# A minibinder interface with actin-related protein 2/3 complex subunit 5

The starting design is a helical minibinder of 67 residues that rests against a largely helical surface of its target, actin-related protein 2/3 complex subunit 5 from Saprolegniaceae. All structures and outcomes described here are computed predictions, untested by experiment.

Target sequence: MSEEADVRARATRVQQLTMQKKFVEAVAASLENPPVNATSDNIKNANAQTVFAALQACSKADVSNVVQALTPELEDVLMKYLYRGLSIPQNNALLLEWHGHLVTKAGNGCIVRALTDRKLV

Starting binder: SRMLREVLKVVMPDVPEENIKALAKVQKKYGHSGMDLYRAVMEESTDEEVRRQAEEVLERYADDDND

The predicted pose of the binder on its target:
Amino acid sequence: MSEEADVRARATRVQQLTMQKKFVEAVAASLENPPVNATSDNIKNANAQTVFAALQACSKADVSNVVQALTPELEDVLMKYLYRGLSIPQNNALLLEWHGHLVTKAGNGCIVRALTDRKLV
Amino acid sequence: SRMLREVLKVVMPDVPEENIKALAKVQKKYGHSGMDLYRAVMEESTDEEVRRQAEEVLERYADDDND
């Protein structure tokens, strides 16, 4: 399966999980196997939009539950997507809320590991 | 505090200043200091340039972390 097909399938699965209100599963699925080796910016952007849509679908109560359920590997991937979104000069209130919860659980080591290695999402 | 913002800039070099300031406010709200982030850099980063830049921040701004 090509990376493009994989990203499309993930988007469909995440949307279905979101509609079922399975927010832990939706966010976790959005963060698995990120297209770090994609040569196309469109593929990377498509998966980032899938991640942000899953984050947007969560209520404030869901954010803490989702963060508590993430594995350390997925915490680092989530931090990379938050950094990607925060690199855009626009209002990012959603991303700032997720960042606060994520750092509280995962610690500052997560920030450093995710943002100083070279695997870009 | 200035130290927290400056260490954030070391680890997040492409993030606009307004978002760095907002991140610093969020981290301070949750009790995270510039010293905490500095220690994480020295413990977790294998990038000598990142560590060197963080140490320079410590030298310049450590006194500003106590507010």

In a binder loop, Met12, Asp14 and Val15 gather around target Tyr83. On the binder's second helix, Asn19 hydrogen-bonds to the target backbone at Leu86 and Ile88, while Leu23 lies against target Leu86, Leu96 and His99. The third helix reaches target Asn108 and Ile111, and its Glu44 forms a salt bridge with target Arg113. Each step applies changes to the running best and is compared with it.

## The second and third helices and their flanking loops

Step 1 combines V26L and Y30R, and predicted binding is reduced. Binder Leu26 rests more fully on target Leu96 than valine does, and Arg30 keeps the tyrosine's contact with target Gly100. These contacts do not explain the loss.

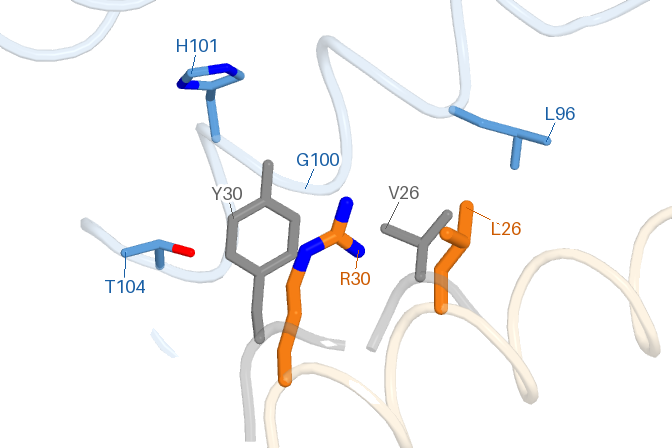
V26L and Y30R beside target Leu96, Gly100, His101 and Thr104, with old side chains gray, new ones orange and target residues blue. The close-ups each come from a single predicted structure, whose polar contacts are dashed; only those that persist from model to model count as bonds in the text.

Step 2, L23F with A40L, is strongly disfavored by the calculation. Binder Leu23 and Ala40 already touch the target, the latter at Asn108, and the variant has no reliable placement. Either larger side chain may crowd its site.

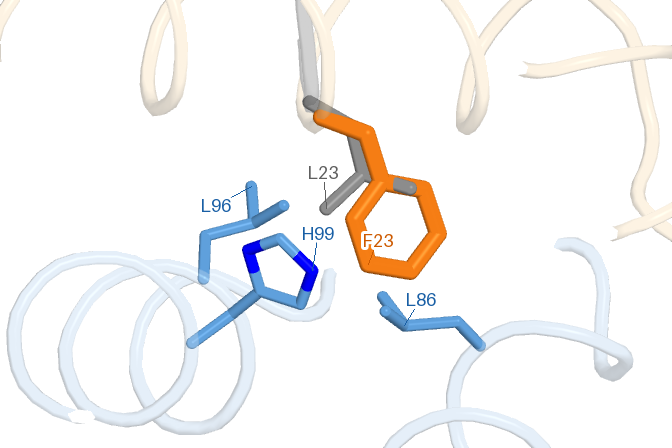
L23F laid onto the earlier pose, with target Leu86, Leu96 and His99.

With D14H, H32L and E44K in step 3, predicted binding is improved. The binder shifts: position 14 gives up its hydrogen bond to target Tyr83, position 32 moves from target Val103 to Asn108, and position 44 trades its salt bridge for packing on target Thr116. Binder Asn19 exchanges its bond to target Ile88 for one to Asn92, and binder Leu23 reaches target Tyr83. The new fit may outweigh the lost bonds, though no single change can be credited. All three are carried forward.

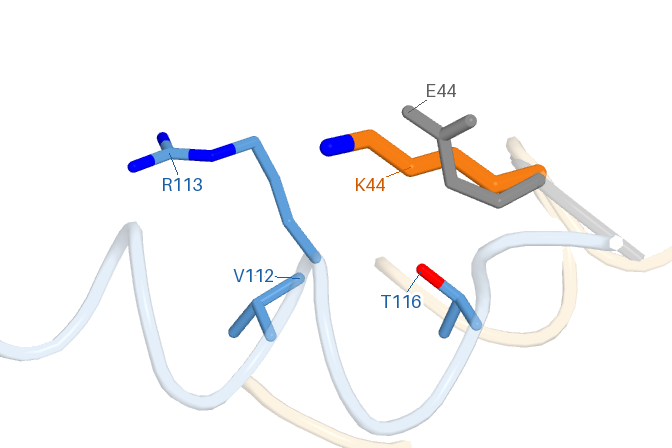
E44K with target Val112, Arg113 and Thr116, the old binder laid onto the new pose.

Step 4 introduces V15I and E18Y, and predicted binding is greatly reduced. The binder sits differently, with position 15 leaving target Leu86 and Ser87 for Leu115. Whereas binder Glu18 only grazes target Asn92, the tyrosine lies on target Arg84 and Ser87. The new contacts apparently cannot replace the previous arrangement.

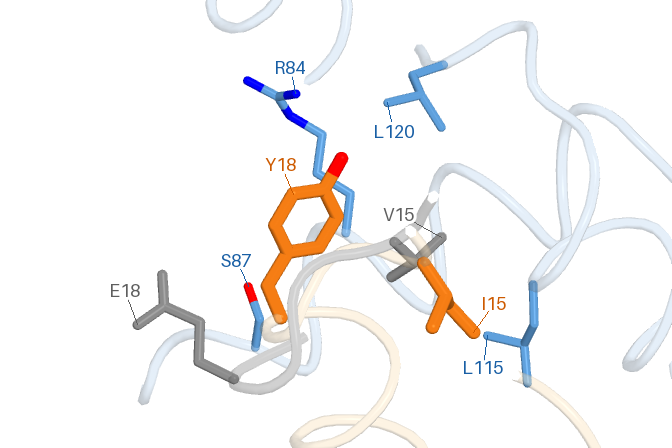
V15I and E18Y with target Arg84, Ser87 and Leu115, the old binder laid onto the new pose.

M12E, Y30N and G31D, in step 5, are heavily disfavored. In another altered pose, position 12 exchanges packing on target Tyr83 and Leu115 for contact with Thr116 and a salt bridge to Arg118. Position 30 leaves target Val103, Thr104 and Asn108 to bond with His99, and binder Asp31 finds no lasting partner. Polar contacts may be poor compensation for the lost hydrophobic packing.

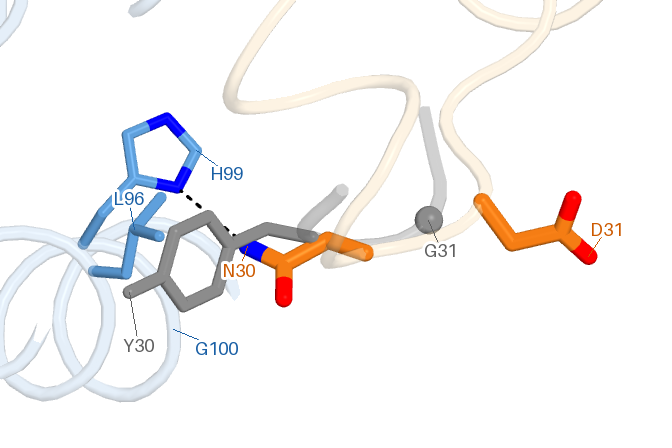
Y30N and G31D with target Leu96, His99 and Gly100, the old binder laid onto the new pose.

Step 6 makes A22L and V41M, with a large reduction in predicted binding. Binder Met41 gains packing on target Thr116, but positions 22 and 23 both lose target Leu96, and binder Tyr30 loses target Thr104. The small alanine may let the second helix approach more closely.

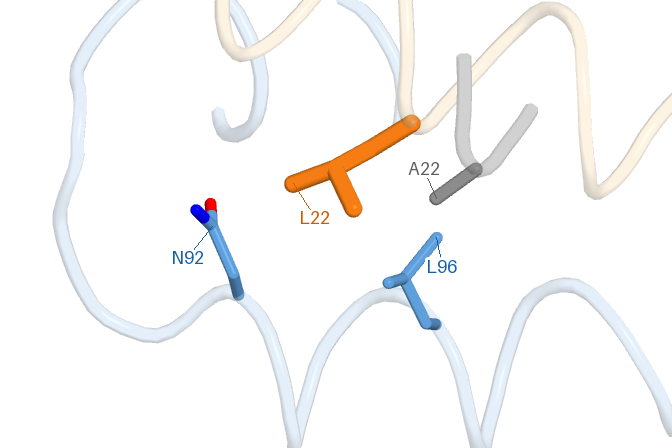
A22L beside target Asn92 and Leu96.

## Around target Tyr83, His99 and Leu115

Step 7, V11S with Q27Y, is favored by the calculation. Binder Gln27 already hydrogen-bonds to target Tyr83 and touches Ile111; tyrosine keeps both interactions and adds packing and a hydrogen bond with target His99. A ring tipped with a hydroxyl plausibly suits this partly polar surface. Binder Ser11 makes less contact with target Leu115 than valine does, and binder Leu23 loses target Leu96. The two changes, whose effects are not separated, enter the running best.

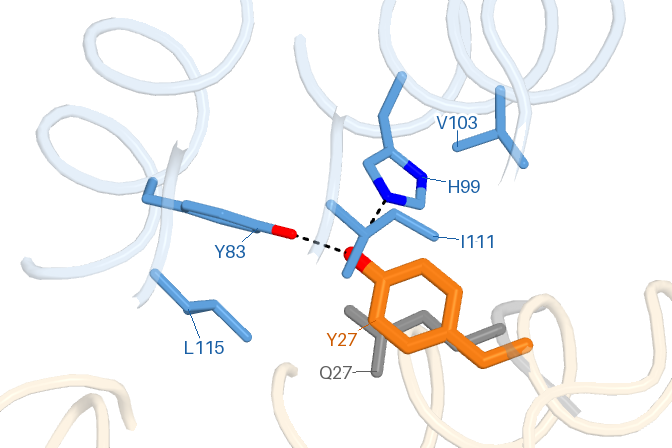
Q27Y among target Tyr83, His99, Val103, Ile111 and Leu115.

After L8S and K44A in step 8, predicted binding is sharply reduced, and no dependable pose emerges. Alanine lacks the long chain that binder Lys44 lays across target Val112 and Thr116. Binder Leu8 only brushes target Leu115, but might support the binder's own fold.

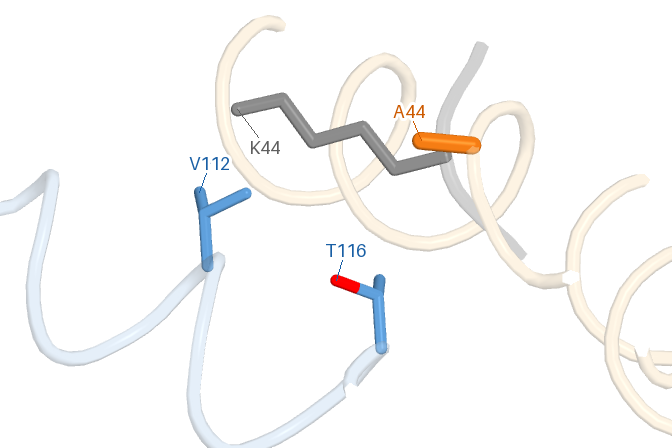
K44A laid onto the earlier pose, with target Val112 and Thr116.

Step 9 pairs N19F with L32N and is strongly disfavored. The variant cannot be placed with confidence. Phenylalanine cannot reproduce the hydrogen bonds from binder Asn19 to target Asn92 and the Leu86 backbone, while asparagine at 32 replaces a hydrophobic group resting on target Asn108 and Ile111. Either loss could matter.

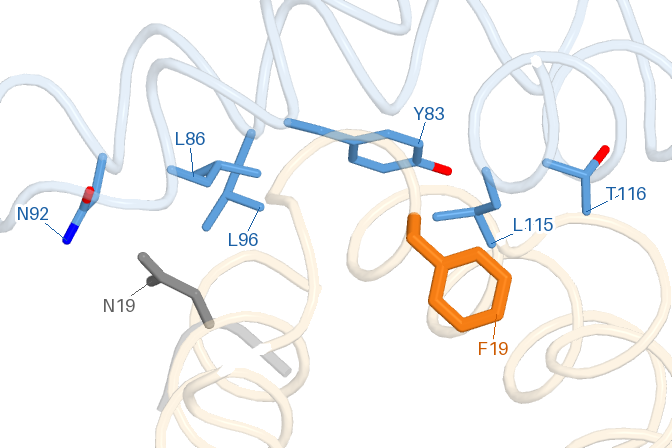
N19F laid onto the earlier pose, with target residues including Leu86, Asn92 and Leu96.

Y27L and D63G in step 10 leave predicted binding much reduced. Binder Leu27 still touches target His99 and Ile111, but the hydrogen bonds to Tyr83 and His99 disappear, and packing loosens along the second helix. Position 63 has no stable target contact in either form, so the tyrosine's removal is the likelier cause.

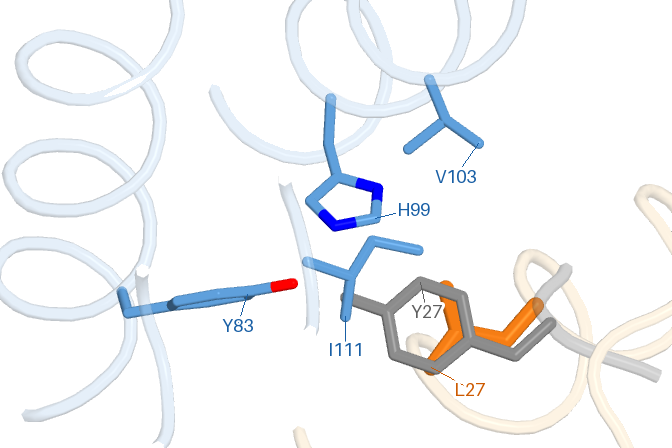
Y27L among target Tyr83, His99, Val103 and Ile111.

Step 11 brings Y27F and K44T, which the calculation strongly disfavors. Phenylalanine lacks the hydroxyl that bonds to target Tyr83 and His99, and threonine offers less reach than lysine toward target Val112 and Thr116. Without a trustworthy pose, both explanations remain tentative.

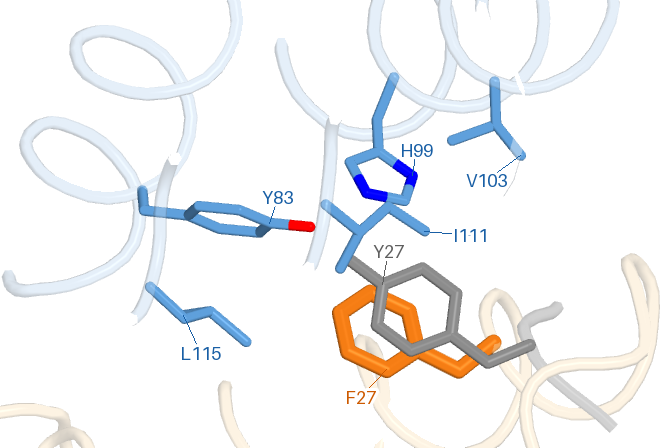
Y27F with target Tyr83, His99, Val103, Ile111 and Leu115.

## The second helix and the rim of the site

Step 12 combines Y30R and V50Q, and predicted binding is improved. Binder Arg30 loses target Thr104 but retains Val103 and the backbone hydrogen bond with Asn108, to which it adds a further bond. On the binder's fourth helix, Gln50 bonds to the backbone of target Leu115, where valine had no lasting contact. Binder Ser11 also settles onto that leucine, while binder Leu32 leaves target Asn108. Both changes are kept. Since Y30R belongs to a disfavored pair in step 1, its value may depend on the pose, or the accompanying changes may decide both outcomes.

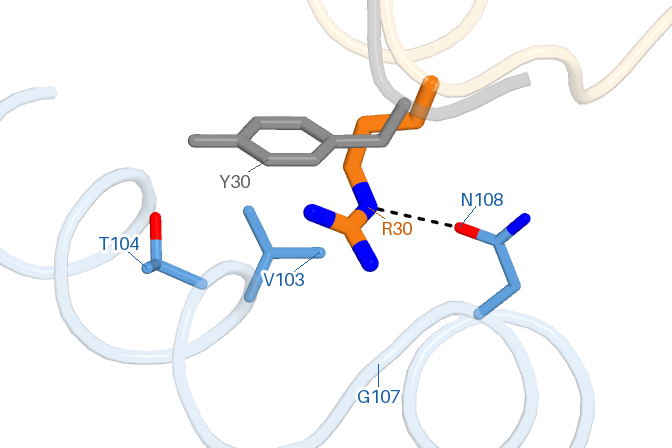
Y30R beside target Val103, Thr104, Gly107 and Asn108.

L23R and R30S, in step 13, are heavily disfavored, leaving the binder's position uncertain. Arginine would put a charge where binder Leu23 fits against target Tyr83, Leu86 and His99, and serine is probably too short to preserve the side-chain contacts with target Val103 and Asn108.

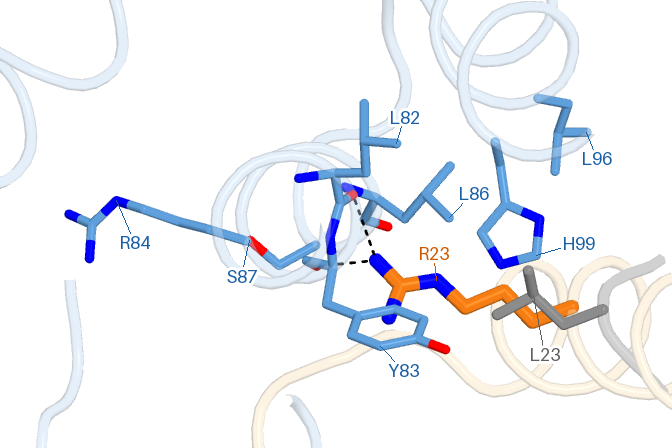
L23R with target residues including Tyr83, Leu86, Leu96 and His99.

Step 14 makes L8Y, S11M and N19T; predicted binding is greatly reduced, with no reliable pose. The first two changes add bulk near target Leu115. Threonine at 19 remains polar, but may not span target Leu86 and Asn92 as the asparagine amide does.

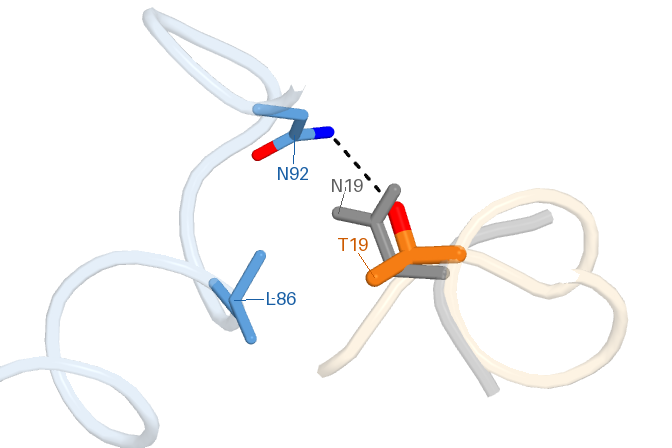
N19T beside target Leu86 and Asn92.

N19T returns with L32R in step 15, and this pair too is strongly disfavored. Again the pose is unresolved. The shared change casts suspicion on the loss of binder Asn19, although replacing the leucine that rests on target Ile111 with a charged residue could also be costly.

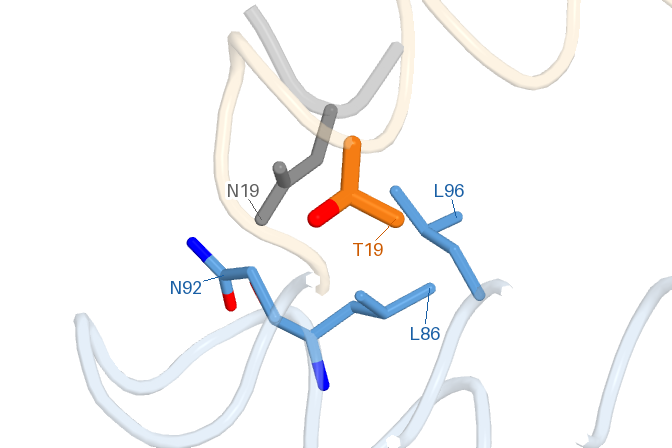
N19T laid onto the earlier pose, with target Leu86, Asn92 and Leu96.

With P16H and Q50I in step 16, predicted binding is reduced. Binder Pro16 sits against target Ser87, whereas histidine merely skims target Leu86 and Pro89. Isoleucine at 50 cannot make glutamine's hydrogen bond to target Leu115. Either loss may contribute.

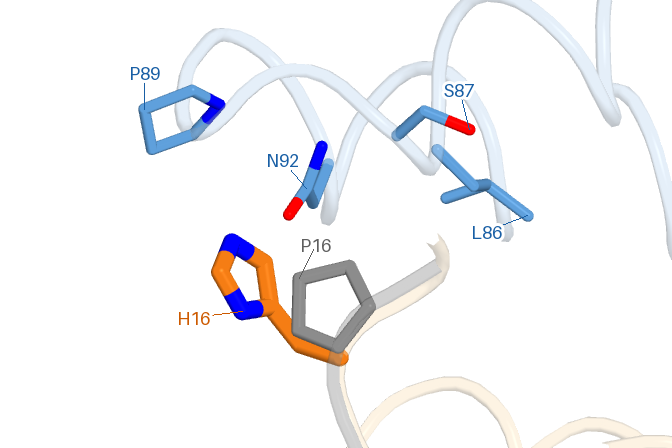
P16H near target Leu86, Ser87, Pro89 and Asn92.

Step 17 joins Y27F with K44S, and predicted binding is markedly reduced. Binder Phe27 lies against target Ile111 and Leu115 but no longer bonds to Tyr83 or His99. Binder Ser44 keeps target Thr116 and loses Val112. As in step 10, hydrophobic contact alone seems insufficient at position 27, although no variant isolates it.

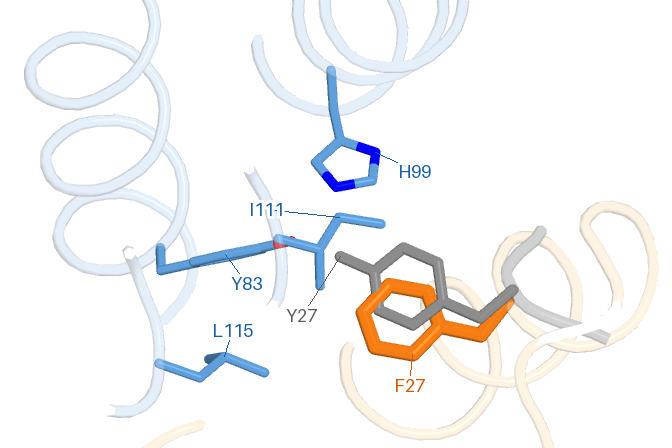
Y27F among target Tyr83, His99, Ile111 and Leu115.

## The interface as a whole

The best design comes from step 12 and carries V11S, D14H, Q27Y, Y30R, H32L, E44K and V50Q. Its predicted binding is greatly improved over the start, and its interface is modelled with confidence.

Final binder: SRMLREVLKVSMPHVPEENIKALAKVYKKRGLSGMDLYRAVMEKSTDEEQRRQAEEVLERYADDDND

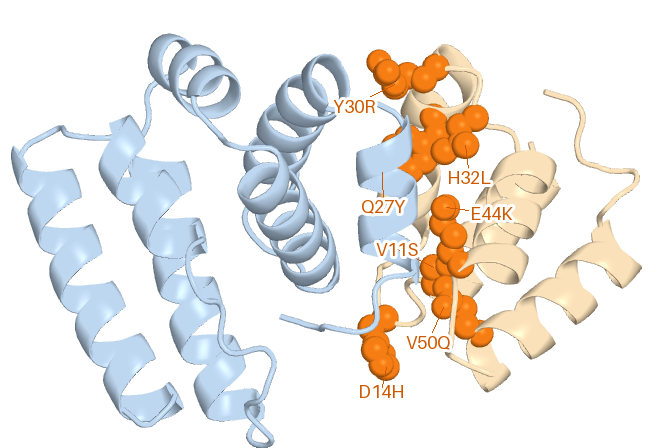
The final complex, with the target pale blue, the binder pale orange and side chains that differ from the start as orange spheres.

The predictions favor an interface carried by the binder's second helix: an amide at 19 for target Asn92 and the Leu86 backbone, a small residue at 22 against target Leu96, leucine at 23, and tyrosine at 27 bonding to target Tyr83 and His99. Around these, they favor hydrophobic binder residues at 12, 15 and 32, a long side chain at 44 across target Val112 and Thr116, and arginine at 30 together with glutamine at 50, bonding to target Asn108 and the Leu115 backbone respectively.

Because the changes come in groups, each preference is an inference. On that basis, the calculation disfavors extra bulk at 22 or 23, charge at 12, 23 or 32, shortening at 44, and removal of the hydrogen-bonding groups of binder Asn19 and Tyr27.